The target is a response regulator transcription factor from the Terrabacteria group, possibly a single domain of it.

Target sequence: MTVESPVVTEPHIRLLIVDDHPAVRKGLTSLLNNEPDMEVIAAVGSGEEAVAAARTTTPDVVLMDVSMPGMGGIEATRQLASAHPGLRVVMLTSFGGHKRLHTALENGAVGYLVKDATPQEILRTLRYVARF

Starting minibinder: MSYKEASEILKYDLNKIIEIMEKQGLEQAKDFIEDVKELLEEAKEPTRKEVMLLLKVLIILLAIAEHYVDATEEEKKFLEKVHDDIEEILDILN

Computed backbone of the complex, before any changes:
């Protein structure tokens, strides 16, 4: 008999994952759902789907792929930040540096991660930005 | 801690990380480093908004540095101190 321990519930970081590569979505979902303080509440494949999902879920943090067809991550970030002022968006990019990073931060992103970041780097960044 | 003190810590940490990254010639971070240097020159008033902006940039720069820099033991110690600084500054912003 499992004791249904009174879960001493720490604040859960509710995550929306946005990446057009199914393997990336599955890998990030597995990584993040293994953490006691995190829950992936949705994982979607496009900027358009991210905007729609944010309307019906209550994510705390979005992990947003920059390079997607269609709307793309930068425009999706702008729309999410405009519609959900408390939502934190972390961009996932192939490079560590981007010439327009300062401007992108002012338009809504609160963080960036390189796409080949280690699990520890990803978790640490997400925990920091969730406290914003 | 005051916003002035937080700003001073953030600027010191940012400049030190830039120094570490530039010693290793990280070409993929070059444009971001130049943006950060420009931000540091423009940051004159230690408001909550400025502290928040510098903190966001520090978290990003730290993650990049930890991923790409083959850090010496002294540099690793400094990067761990940066994590402590981030925790402390997050506390005053909440």
């Amino acid at each position: 008999m499992t004791v249904e321990s009174p879960v001493v519930t720490e604040p859960h970081i509710r995550l929306l994952i946005v990446d057009d590569h199914p393997a990336v979505r599955k890998g990030l979902t597995s990584l993040l759902n293994n953490e006691p303080d995190m829950e992936v509440i949705a994982a979607v494949g496009s900027g358009e789907e991210a905007v729609a999902a944010a309307r019906t879920t209550t994510p705390d943090v979005v992990l947003m792929d920059v390079s997607m067809p269609g709307m793309g991550g930068i425009e999706a970030t702008r729309q999410l930040a405009s519609a959900h002022p408390g939502l934190r968006v972390v961009m996932l990019t192939s490079f560590g540096g981007h010439k327009r990073l300062h401007t992108a931060l002012e338009n809504g992103a609160v963080g960036y991660l390189v796409k080949d970041a280690t699990p520890q780097e990803i978790l640490r960044t997400l925990r920091y930005v969730a406290r914003f | 801690m005051s916003y002035k003190e937080a700003s001073e810590i953030l600027k010191y940490d940012l400049n030190k990380i830039i120094e570490i990254m530039e010693k290793q010639g990280l070409e993929q971070a070059k444009d971001f480093i130049e943006d950060v240097k420009e931000l540091l020159e423009e940051a004159k008033e230690p408001t909550r908004k400025e502290v928040m902006l510098l903190l966001k940039v520090l978290i990003i720069l730290l993650a990049i540095a930890e991923h790409y820099v083959d850090a010496t033991e002294e540099e690793k110690k400094f990067l761990e101190k940066v994590h402590d600084d981030i925790e402390e500054i997050l506390d005053i912003l909440n």

The structures here were computed rather than measured, so read every effect on binding as a prediction.

The first mutant changed the binder's Leu90 to Ile. This leucine, in the fourth helix, packed against the target's Tyr128, Arg131 and Phe132. The mutant was predicted to bind much more weakly, and the starting design remained the baseline. The complex could not be modeled reliably. Isoleucine branches closer to the backbone than leucine, and this particular interface may have been too fragile to absorb even that small change in shape.

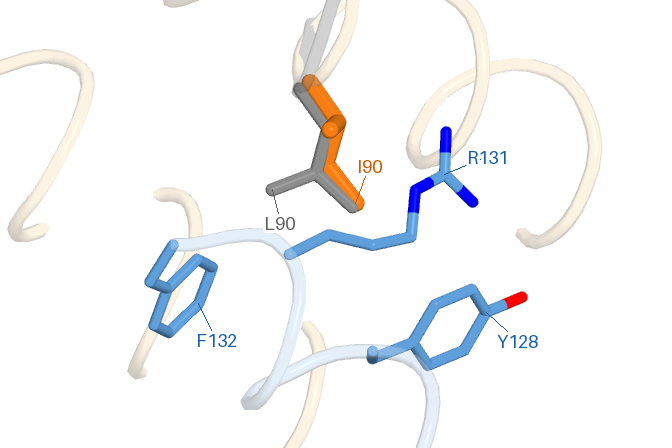
Leu90 to Ile, with the old side chain in gray, the new one in orange, and the target's Tyr128, Arg131 and Phe132 in blue. Each close-up shows one of several predicted models, with close polar atoms joined by dashes; the text counts only contacts that most of the models share.

Next came Met52 to Ile, in the binder's third helix, where methionine rested on the target's Phe132. Predicted binding was far weaker, and the mutation was dropped. No clear binding arrangement emerged. A long, flexible methionine may reach the aromatic ring more easily than a shorter, stiffer isoleucine.

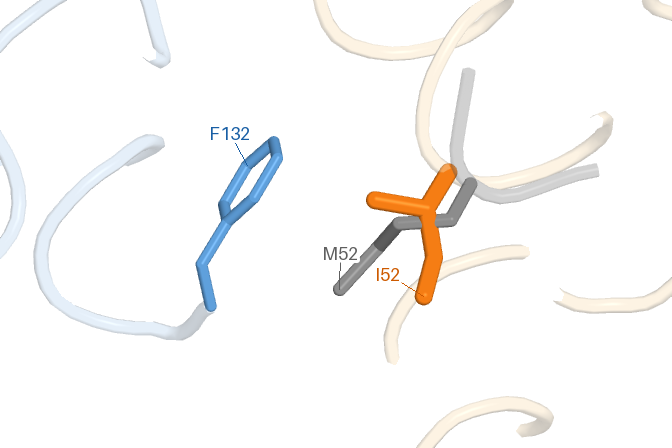
Met52 to Ile, laid onto the earlier design's pose beside the target's Phe132.

Asp31 to Ser altered a residue in the binder's second helix that had no steady contact with the target. The change was expected to hurt and was set aside. The binder's placement became uncertain, and the contacts offered no explanation.

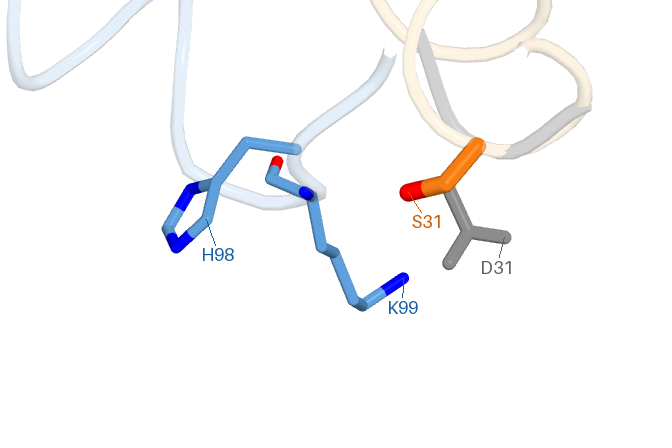
Asp31 to Ser, laid onto the earlier design's pose near the target's His98 and Lys99.

Glu87 to Tyr was then paired with Asn94 to Pro. The binder's Glu87 packed on the target's Tyr128 and formed a salt bridge with Arg131, while Asn94, at the binder's tail, only grazed that arginine. The pair was predicted to bind more weakly and was not kept. Its position on the target was unresolved. Tyrosine cannot replace the salt bridge and proline restricts the backbone, so either could have been responsible.

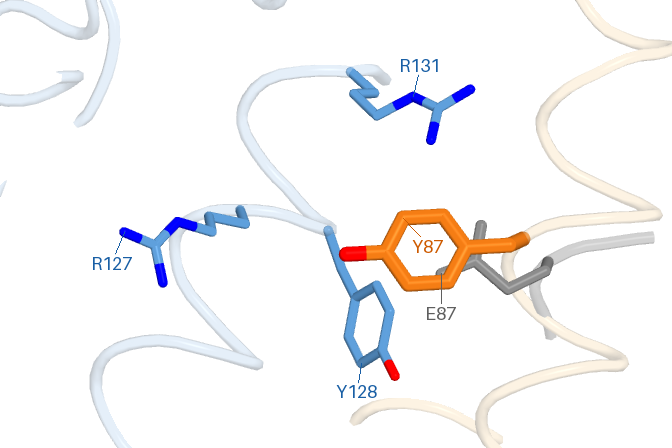
Glu87 to Tyr, with the target's Arg127, Tyr128 and Arg131.

Another mutant combined Tyr68 to Pro with Glu87 to Gln. The binder's Tyr68 lay against the target's Val114, and Glu87 engaged Tyr128 and Arg131. Predicted binding was weaker, so the baseline stood. Pro68 made no lasting contact, and Gln87 only brushed its former partners. The binder's Glu80 gained a salt bridge to the target's Arg124 and His67 a hydrogen bond to the backbone of Asp116, but the binder's Glu66 came close to the like-charged Glu121 of the target. Lost packing, lost charge and a proline in a helix could all have contributed.

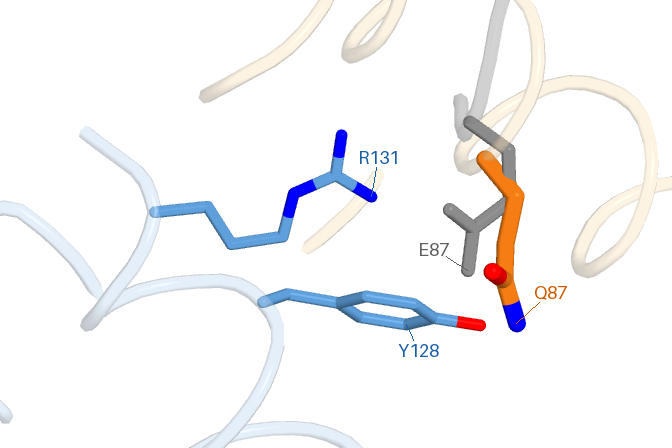
Glu87 to Gln, with the target's Tyr128 and Arg131.

Glu66 to Gln neutralized a residue in the binder's third helix that formed a salt bridge with the target's Arg124. This was expected to hurt badly, and glutamate stayed. The mutant had no dependable placement. Since the two side chains are nearly the same shape, the starting design probably relied on the charge.

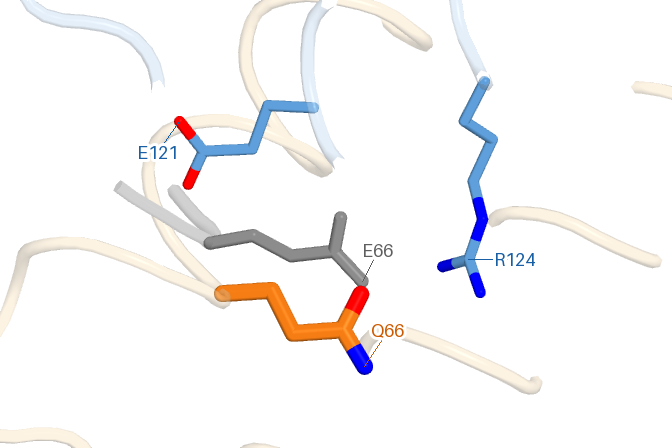
Glu66 to Gln, laid onto the earlier design's pose with the target's Glu121 and Arg124.

His83 to Glu and Leu90 to Phe were tried together in the binder's fourth helix. His83 packed against and hydrogen-bonded to the target's Arg124 and Tyr128, while Leu90 lay on Tyr128, Arg131 and Phe132. This mutant was predicted to bind far more weakly and was discarded. Its binding geometry was unclear. Losing the histidine ring or crowding position 90 might have done the damage, but the effects could not be separated.

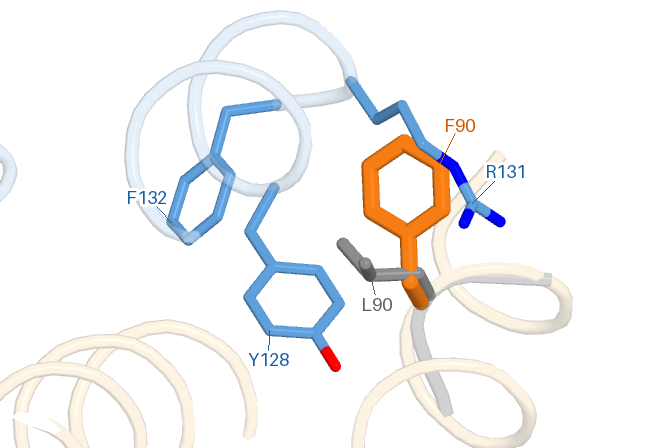
Leu90 to Phe, laid onto the earlier design's pose with the target's Tyr128, Arg131 and Phe132.

In the binder's second helix, Phe32 to Leu came with Leu39 to Phe. Phe32 packed on the target's Leu101, whereas Leu39 had no consistent partner. Predicted binding was much weaker, leaving the starting design in place. Again no convincing complex emerged. Shrinking one hydrophobic residue and enlarging another may have spoiled the fit of this helix.

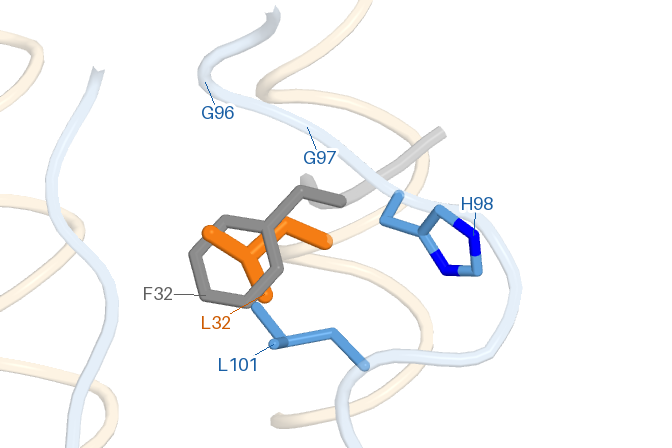
Phe32 to Leu, laid onto the earlier design's pose with the target's Gly96, Gly97, His98 and Leu101.

Ile60 to Ser changed a residue in the binder's third helix that packed against Gly111 and Tyr112, in a strand of the target. The mutant was predicted to bind much more tightly and became the baseline. Ser60 still touched Tyr112 and now hydrogen-bonded to its backbone, while the binder's Leu53 and Lys56 gained packing on the target's Leu105. An exposed strand offers polar backbone groups that isoleucine cannot satisfy. Serine probably helped both by pairing with one and by letting the helix settle closer.

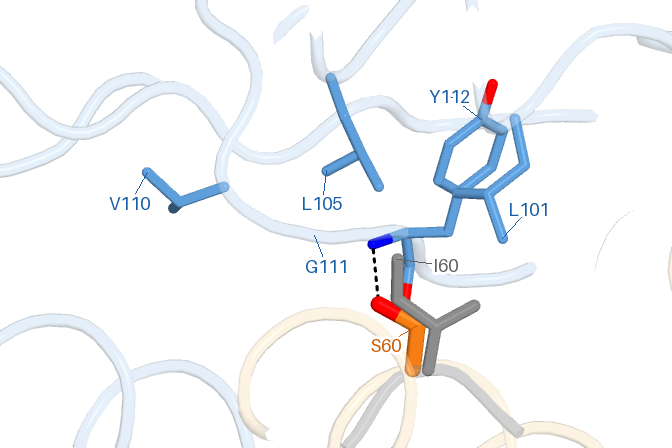
Ile60 to Ser, with the target's Leu101, Leu105, Val110, Gly111 and Tyr112.

On this new baseline, Asp91 to Glu lengthened a binder side chain that formed a salt bridge with the target's Arg131. Predicted binding was about the same, and aspartate was retained. Glu91 kept the bridge, suggesting that the flexible arginine could accommodate either acid. The binder's Ala29 and Leu53 lost their respective contacts with the target's Phe95 and Leu105, at no evident cost.

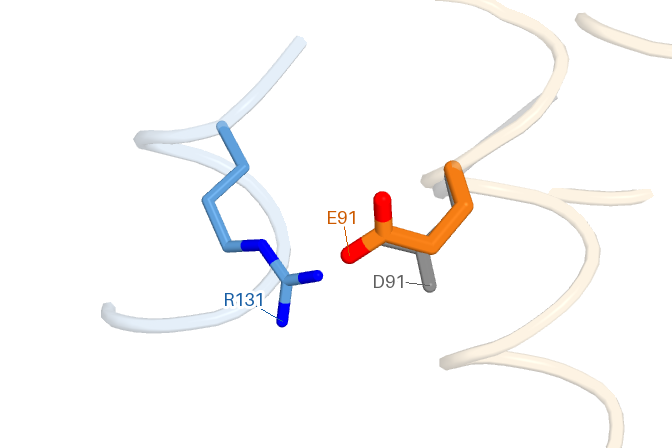
Asp91 to Glu, with the target's Arg131.

Asp35 to Tyr followed. In the baseline, the binder's Asp35 packed on the target's Arg100 and Leu101, forming a salt bridge with the former and a hydrogen bond to the backbone of the latter. The swap was expected to make little difference and was not adopted. Tyr35 gave up those interactions and leaned on the target's His102, while the binder's Ala29, Leu39 and Leu53 lost packing contacts. The large ring may have made up for the losses in this setting, though the contacts did not fully explain the tie.

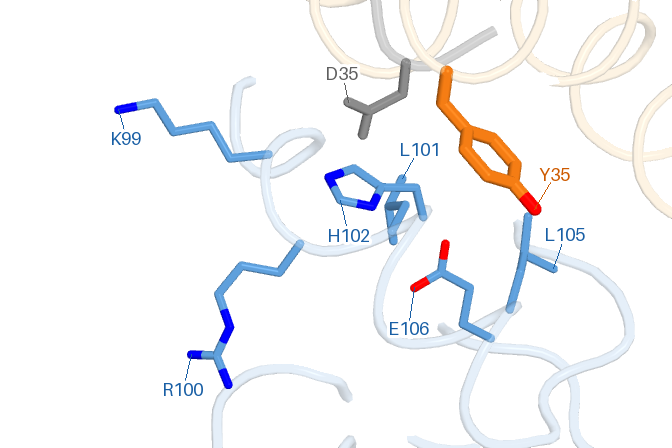
Asp35 to Tyr, with the target's Lys99, Arg100, Leu101, His102, Leu105 and Glu106.

Gln28 to Glu was combined with Tyr68 to Phe. Both binder residues touched the target's Phe95, and Tyr68 also packed on Val114. Predicted binding was stronger, and both mutations entered the baseline. The new residues kept the same partners, while the binder's Phe32 picked up Phe95 and Leu53 lost the target's Leu105. Removing a hydroxyl may have suited this hydrophobic patch, but neither mutation could be credited alone.

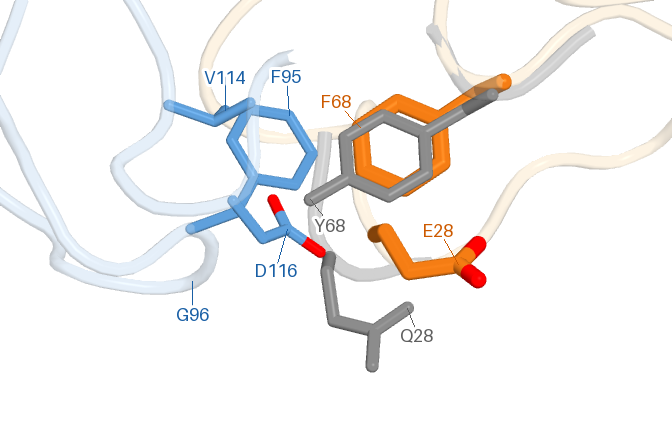
Tyr68 to Phe and Gln28 to Glu, with the target's Phe95, Gly96, Val114 and Asp116.

Leu39 to Ile reshaped a binder residue that by now packed on the target's Leu101 and His102. This mutant was predicted to bind more tightly and took over as the baseline. Ile39 touched the same residues, so the contacts alone did not explain the gain. Its branching may simply have fit that surface better.

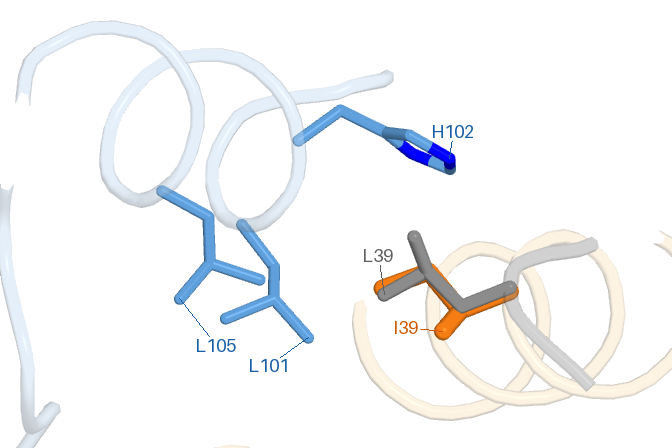
Leu39 to Ile, with the target's Leu101, His102 and Leu105.

Leu90 to Ile was then revisited, with the binder's leucine still against the target's Tyr128, Arg131 and Phe132. This time predicted binding was essentially unchanged, and leucine stayed. Ile90 preserved those contacts. A mutation that had been expected to hurt the starting design badly was now tolerated, perhaps because the binder was better anchored elsewhere.

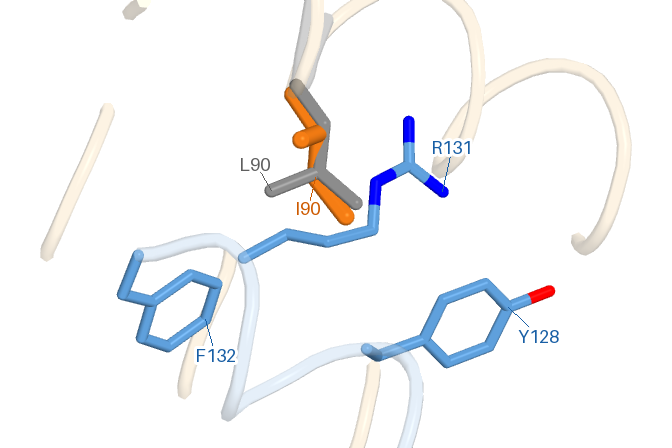
Leu90 to Ile on the updated baseline, with the target's Tyr128, Arg131 and Phe132.

Asn15 to Lys and Ile92 to Ala, in the binder's first and fourth helices, changed residues without steady target contacts. Together they were expected neither to help nor to hurt, and they were not carried forward. The replacements also stayed clear of the target, which probably explained the lack of effect.

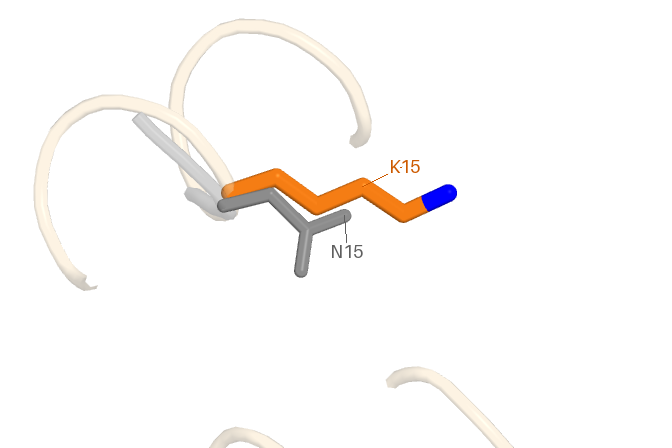
Asn15 to Lys, with no target residue close enough to be drawn.

Asp35 to His returned to the binder's second helix. Here the aspartate packed on the target's Lys99, Leu101 and His102 and hydrogen-bonded to the backbones of Arg100 and Leu101. The mutant was predicted to bind more weakly, so Asp35 remained. His35 touched only His102, and the binder's Glu38 lost its salt bridge with the target's Lys99. Tyrosine had also given up backbone bonding, with no predicted penalty, so histidine may have compensated less well, or this baseline may have depended more on aspartate.

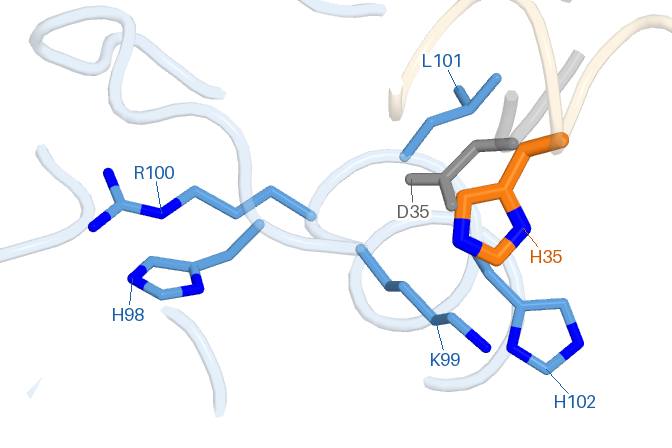
Asp35 to His, with the target's His98, Lys99, Arg100, Leu101 and His102.

The best design carried Gln28 to Glu, Leu39 to Ile, Ile60 to Ser and Tyr68 to Phe. It was predicted to bind far more tightly than the starting design, with a confidently modeled interface.

Final sequence: MSYKEASEILKYDLNKIIEIMEKQGLEEAKDFIEDVKEILEEAKEPTRKEVMLLLKVLISLLAIAEHFVDATEEEKKFLEKVHDDIEEILDILN

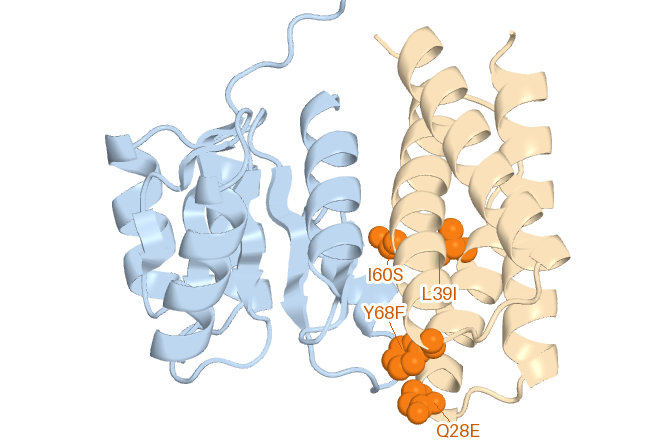
The final complex, with the target in pale blue, the binder in pale orange and the side chains that differ from the start as orange spheres.

For this target, the predictions favored a small hydrogen-bonding residue at binder position 60, facing the backbone of the target's Tyr112. Around it they favored hydrophobic packing: Phe32 and Ile39 on the target's Leu101, Phe68 on Phe95 and Val114 (tested only together with Glu28), and Met52, Leu55, Ile59 and Leu or Ile at 90 around Phe132.

The modeled polar contacts came from the binder's Asp35 on the backbones of Arg100 and Leu101, His67 on Asp116 and Glu121, His83 on Arg124 and Tyr128, and acids at 87 and 91 on Arg131. The predictions argued against bulky isoleucine at 60 and histidine at 35. They also disfavored isoleucine at 52, serine at 31 and loss of the charge at 66, although those were tested only on the starting design, and position 90 showed how much a result can depend on the rest of the binder.